The target is PTS sugar transporter subunit IIA from Myxococcia, possibly a single domain of it: MRFSDLLTPARISTTLRVSSKDEALEALGHLLIQDSELSEASTVIQVLRDRESLASTGVGDEVAIPHGRLPNLTQIIAAIAIAPDGVDFDSIDRRPVRIFVAVLAPDRAPGDHLRVLARVSRLLRDARVRAELIAATSPDQVLSILLAEEAQLR

The starting design is a 63-residue minibinder: DDDDEIESFEDFEEMMDRIYRQFEREYSKADFSNPDDLEDFFYQFERMILDLFREYLKRRRRR

The two are predicted to dock like this:
């Protein structure tokens, strides 16, 4: 399974600008419902908030991976938001986050959810990839970067 | 343990593969009669993956 298959251009933003962690989660919820089976951003936003309250998903080096599970979702969906100015997201290294990878998964596939989180981690481990994503100015450019990197992974 | 330190991307990939294989083994044997036990089980492995990624990034940044 490729992570890029979980995205559409409608769920990618390169122009995220928000003032707070909670506003970032709200924006990601609105992004996640685009081109998806979901119609209510409020439910998605609350799922992301609930998971985030357990421990920050800001893993360092300007990356966060907000995520959650929804009982009525039938397929894993993802969104990417690039915040060129950074967002204070309570990241472990206290740096702002510029790359948000949001993932929603069904309750019935916990193994696939973990597989996606691991795949995102592998894609974003390389500083060159992170720099290219931060510099991206369109959804198509983001997709091209991810497709190229994913072609090199197992 | 010192063996848990991430020294290369190959170590990172191998450690990720080990986490996933451990998940598969334990999930296939588990009895999740209580749905809270499934959530705790999943959260444990989610944390292992994100902590490994977090440590890899931290190590590269200090170098």
């Amino acid at each position: 399974m490729r992570f890029s298959d979980l995205l559409t251009p409608a769920r990618i933003s390169t122009t995220l600008r928000v003032s707070s962690k909670d506003e970032a989660l709200e924006a990601l919820g609105h992004l996640l419902i685009q081109d998806s089976e979901l119609s209510e951003a409020s439910t998605v936003i609350q799922v992301l908030r609930d998971r985030e309250s357990l421990a920050s998903t800001g893993v360092g080096d300007e990356v966060a991976i907000p995520h959650g599970r929804l009982p009525n979702l039938t397929q894993i969906i993802a969104a990417i938001a690039i915040a060129p100015d950074g967002v204070d997201f309570d990241s472990i290294d206290r740096r702002p986050v510029r790359i948000f990878v949001a993932v929603l998964a069904p309750d019935r596939a916990p193994g696939d959810h973990l597989r996606v989180l691991a795949r995102v981690s592998r894609l974003l481990r390389d500083a060159r990839v992170r720099a290219e994503l931060i510099a991206a100015t369109s959804p198509d450019q983001v997709l091209s970067i991810l497709l190229a990197e994913e072609a090199q992974l197992r | 343990d010192d063996d848990d330190e991430i020294e290369s991307f190959e170590d990172f990939e191998e450690m990720m593969d080990r986490i996933y294989r451990q998940f598969e083994r334990e999930y296939s044997k588990a009895d999740f009669s209580n749905p809270d036990d499934l959530e705790d089980f999943f959260y444990q492995f989610e944390r292992m993956i994100l902590d490994l990624f977090r440590e890899y990034l931290k190590r590269r940044r200090r170098r």

The site centres on the target's helical stretch from P110 to R125, where L114, L117 and A118 offer a nonpolar surface bordered by arginines. Beside it lie the strand residues H67 and R69, the helical R51 and L54, and loops carrying V59, D61 and I92. The binder's helix 1 follows the helical stretch, while helix 2 also reaches the strands and loops. All structures and outcomes here are model predictions, untested by experiment. Each mutant is made from the best design so far, the baseline, and compared with it.

With Y43->F introduced in helix 2, the binder's predicted affinity holds steady. The tyrosine rests against target L54, and phenylalanine keeps that contact while also reaching R51. The hydroxyl appears to contribute little, and the baseline keeps Y43.

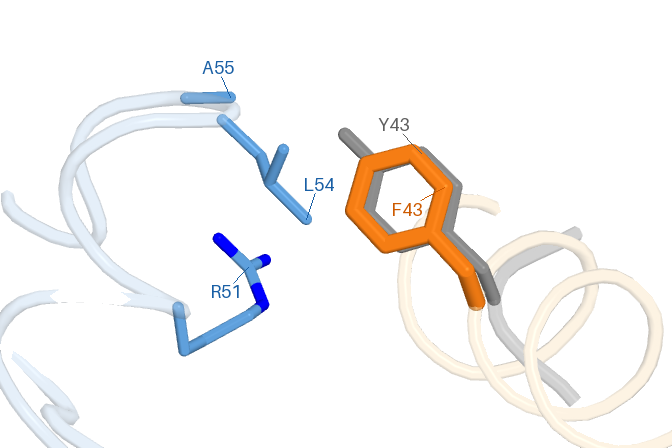
Y43->F beside target R51, L54 and A55, with the old side chain gray, the new one orange and target residues blue. In every panel, a dashed line is a polar contact in that particular model; the text goes by what most predictions agree on, which may be fewer bonds.

For the mutant with M16->I and L57->N, predicted affinity falls. In the baseline, M16 of helix 1 covers target A118, and L57 of helix 2 lies against target D61 and R125. The mutant has no reliable pose, so its contacts are unknown. Isoleucine branches close to the backbone and asparagine is polar, and either could spoil a nonpolar fit.

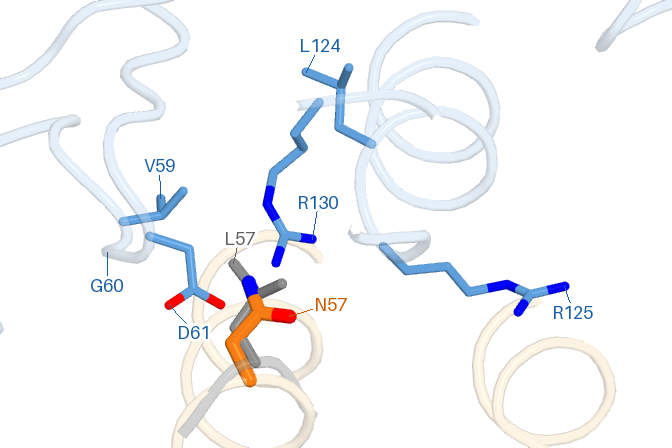
L57->N near target V59, D61, L124 and R125.

Together, M16->F and L50->A strongly destabilize the modelled complex, leaving its arrangement uncertain. A rigid ring may be too bulky over target A118. The binder's L50 only grazes the target around V59, I65 and H67, but trimming it could still leave a hollow beneath helix 2.

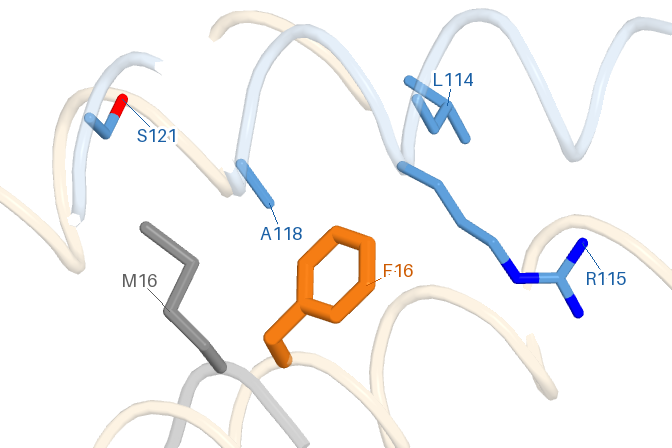
M16->F near target L114, R115, A118 and S121.

With Y43->K and E46->Q introduced, predicted affinity drops sharply, and the binder cannot be placed with confidence. The original E46 forms a salt bridge with target R51 and a hydrogen bond with H67. Glutamine gives up the negative charge, while lysine puts a positive one in place of the ring on target L54. Both plausibly sit badly near R51, though their effects cannot be separated.

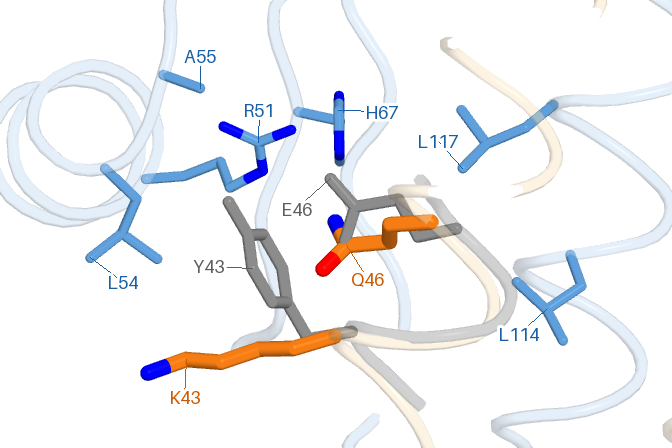
E46->Q and Y43->K, laid onto the baseline's pose, near target R51, L54 and H67.

For the mutant with E13->V and E39->D, computed affinity falls. The binder's glutamates pair with target R122 and R69, respectively. Valine cannot form a salt bridge, and aspartate keeps the charge on a shorter arm. Weaker pairing is a reasonable explanation, but there is no dependable pose to confirm it.

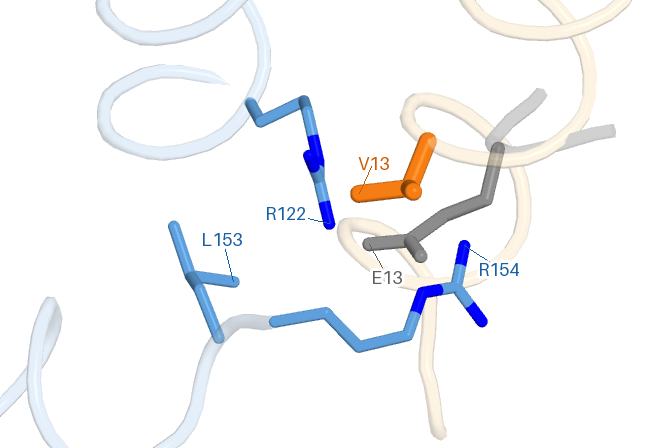
E13->V, laid onto the baseline's pose, near target R122, L153 and R154.

The changes F42->N and Y43->H stabilize the predicted complex. F42 spans target R69, P110, H113 and L114, whereas the smaller asparagine touches only R69. Histidine retains the contact with target L54. Meanwhile the binder's E46 turns from R51 and H67 to form a salt bridge with R69 and a hydrogen bond with H113. Removing the phenyl ring may make room for this polar network, although neither change is tested alone. Both enter the baseline.

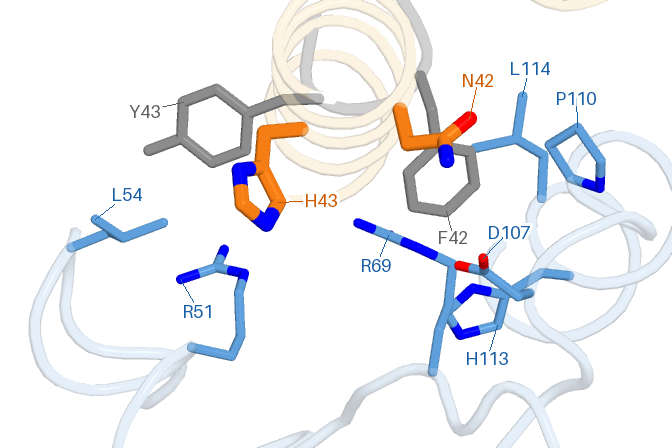
F42->N and Y43->H among target R51, L54, R69, P110, H113 and L114.

With Y20->L introduced in helix 1, predicted affinity rises. The tyrosine lies on target G111 and R115 and hydrogen-bonds to the latter. Leucine gives up that bond, stays against R115 and reaches L114, and the binder's E24 gains a salt bridge to R115. A compact aliphatic group seems to suit the nonpolar surface while leaving the arginine free for a charged partner. L20 is carried forward.

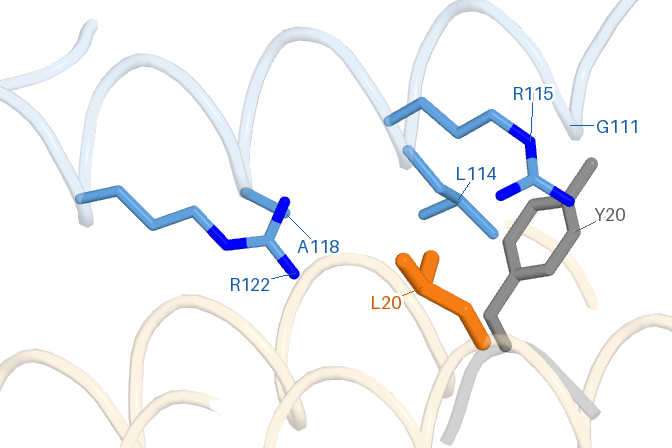
Y20->L beside target G111, L114, R115 and A118.

For the mutant with M16->K and E46->D, predicted affinity falls steeply, and no trustworthy pose emerges. In the current baseline, E46 bridges target R51 and R69, hydrogen-bonds to H113 and lies along L114 and L117. Aspartate may be too short to do the same. Lysine, for its part, would bring a charge onto nonpolar A118, between target arginines.

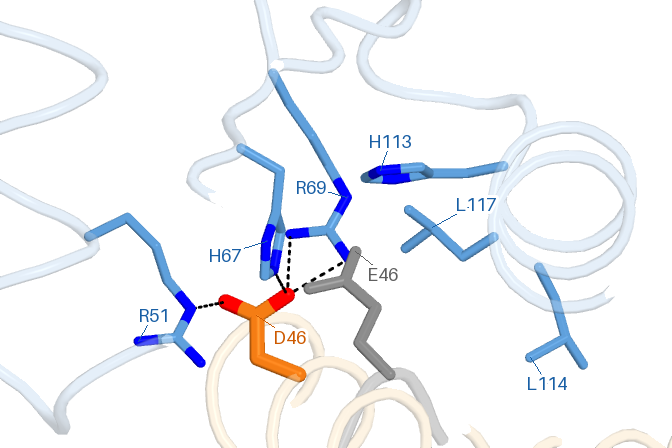
E46->D among target R51, H67, R69 and H113.

Combining E24->W with N42->M destabilizes the modelled complex. Tryptophan exchanges the salt bridge to target R115 for contact with G111. Methionine keeps R69 and adds P110 and L114, but the binder's E46 loses its bridge to R69. The extra nonpolar contact apparently fails to repay the lost charge pairs.

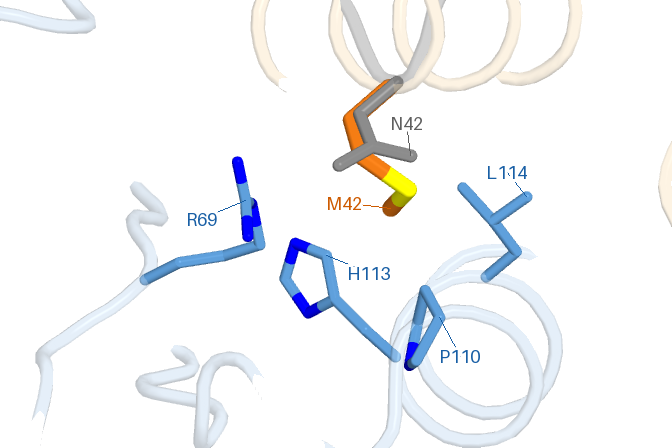
N42->M beside target R69, P110, H113 and L114.

With L57->Y introduced, computed affinity drops sharply. The leucine now sits against target V59 and D61. Tyrosine leaves V59, lies on G60 and D61 and hydrogen-bonds to the backbone of L124, while the binder's L20 loses touch with R115. Since this is the only change, the loss belongs to it. The ring probably fits poorly against the loop, despite its new hydrogen bond.

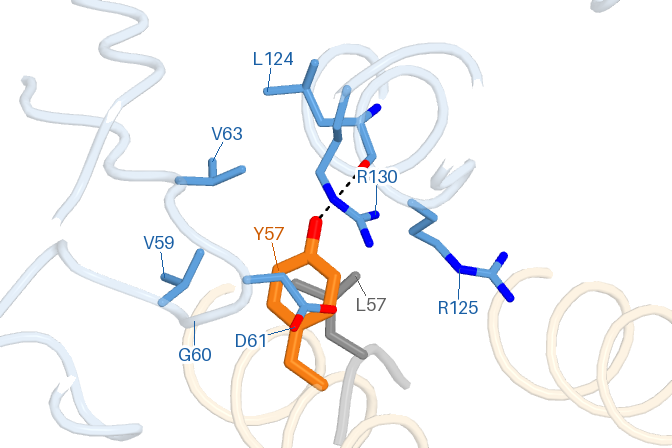
L57->Y near target V59, G60, D61 and L124.

For the mutant with E13->T and R54->L, predicted affinity falls greatly. Threonine hydrogen-bonds to target S121 but forfeits the salt bridge to R122. The binder's R54 reaches across target V59 and I92, whereas leucine meets only A55. The whole binder shifts, bringing its F9 onto V59 and pulling its Y27 off P110, which suggests that one or both long side chains help hold it in register.

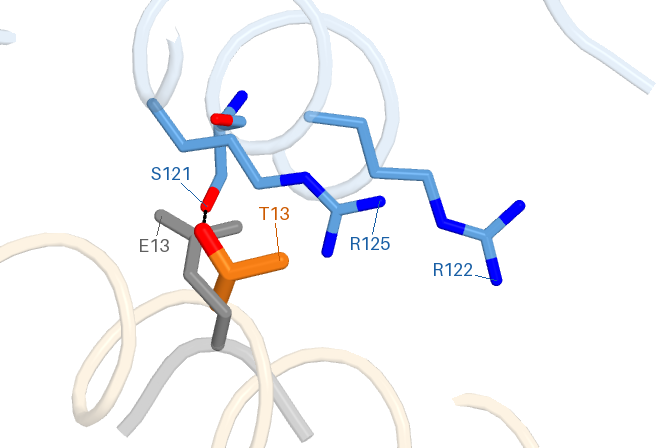
E13->T beside target S121, R122 and R125, with the old binder laid onto the new pose.

The pair E13->F and F23->W strongly destabilizes the predicted complex and leaves the pose unresolved. The salt bridge to target R122 again becomes impossible. The binder's F23 lies over target P110, G111 and L114, where a larger indole may not fit.

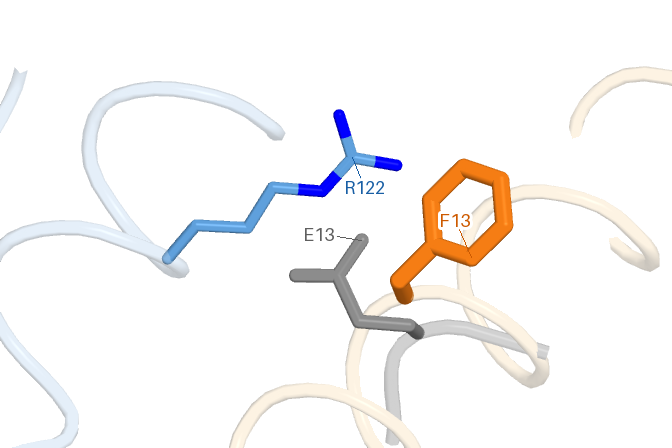
E13->F, laid onto the baseline's pose, beside target R122.

With Y27->S and N42->E introduced, predicted affinity falls. Serine loses the tyrosine's hold on target P110. The new glutamate touches P110 and pairs with R69, but the binder's E46 loses its own bridge to that arginine. The two carboxylates may compete for one partner, although the serine could also contribute.

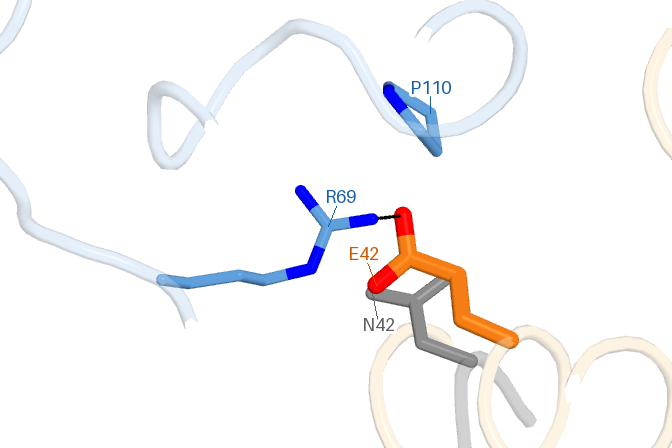
N42->E beside target R69 and P110.

For the mutant with Y27->K and L50->W, computed affinity falls steeply. Lysine stays on target P110 and pairs with D112, but approaches the like charge of R115. Where L50 touches target V59, tryptophan extends to T57, H67 and L117 and hydrogen-bonds to the backbone of S56. The binder moves, and its L20 leaves L114 and R115. The large ring may act as a wedge, making local contacts at the expense of the wider fit.

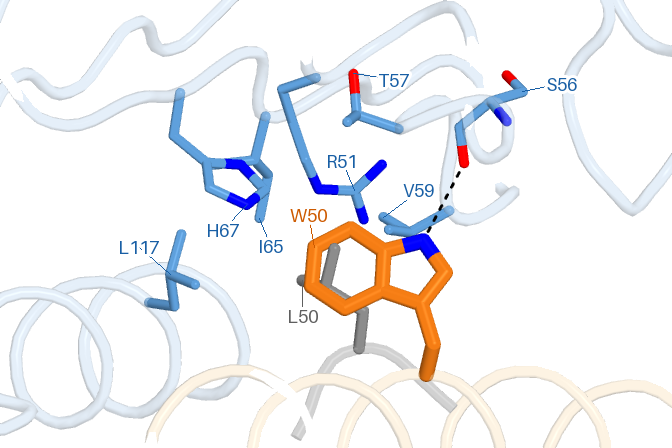
L50->W among target S56, T57, V59, H67 and L117.

The changes M16->L and Y27->R stabilize the modelled complex. Leucine keeps the methionine's contact with target A118 and adds R122. Arginine makes no persistent contact with the target, and P110, formerly touched by the tyrosine, is now met by the binder's N42. A snugger leucine is a plausible source of the gain, but the arginine's role cannot be read from the contacts. Both changes join the baseline.

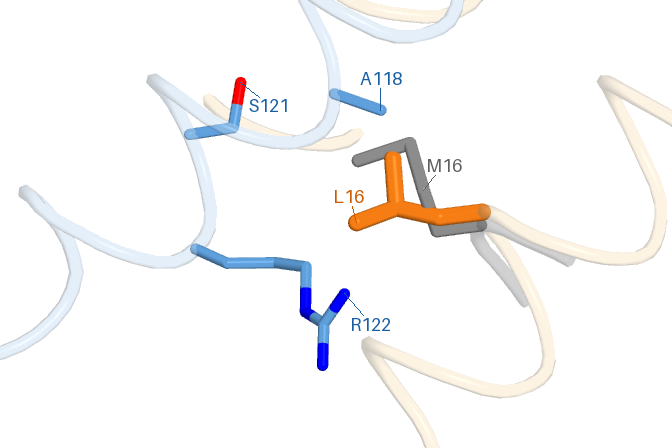
M16->L beside target A118, S121 and R122.

With F53->Y and R61->Y introduced in helix 2, predicted affinity drops sharply, with no reliable pose. The binder's F53 nestles among target V59, I65, S121, L124 and R125, a largely nonpolar pocket where a hydroxyl could be costly to bury. Replacing the binder's R61 also removes its salt bridges to target D61 and D93. Either change could account for the loss.

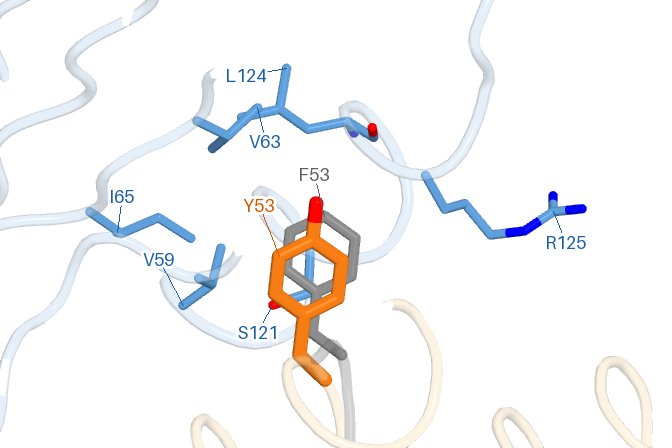
F53->Y among target V59, I65, S121, L124 and R125.

The best design carries M16->L, Y20->L, Y27->R, F42->N and Y43->H. It has a confidently modelled interface and is predicted to bind far better than the start: DDDDEIESFEDFEEMLDRILRQFERERSKADFSNPDDLEDFNHQFERMILDLFREYLKRRRRR

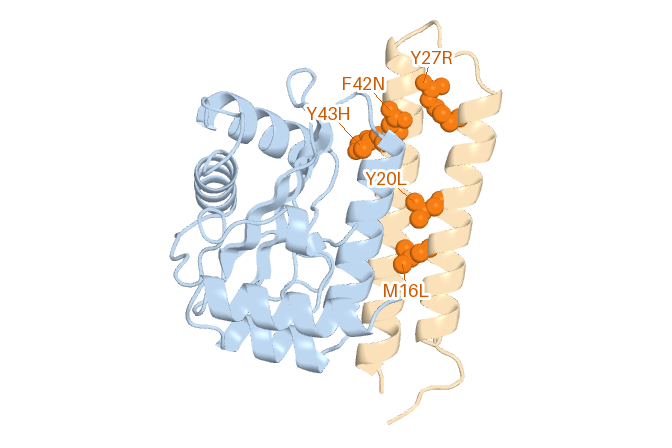
The final complex, with the target pale blue, the binder pale orange and the side chains that differ from the start as orange spheres.

The predictions favor a closely fitted nonpolar core on this target: leucines at binder positions 16 and 20 over target A118 and L114, F23 over P110 and G111, and L50, F53 and L57 around V59. Around that core, they favor charged side chains long enough to reach their partners. The binder's E13 pairs with target R122, E24 with R115, E39 and E46 with R69, and R61 with D61 and D93. A small polar residue at binder position 42 appears to leave E46 room to work, while position 43 accepts several kinds of ring and position 27 need not touch the target.

The models disfavor mutants that put larger rings into the core or remove or shorten the paired glutamates, even when new hydrogen bonds appear. Most of these preferences are inferred from double changes, and the most direct are those for leucine over tyrosine at positions 20 and 57.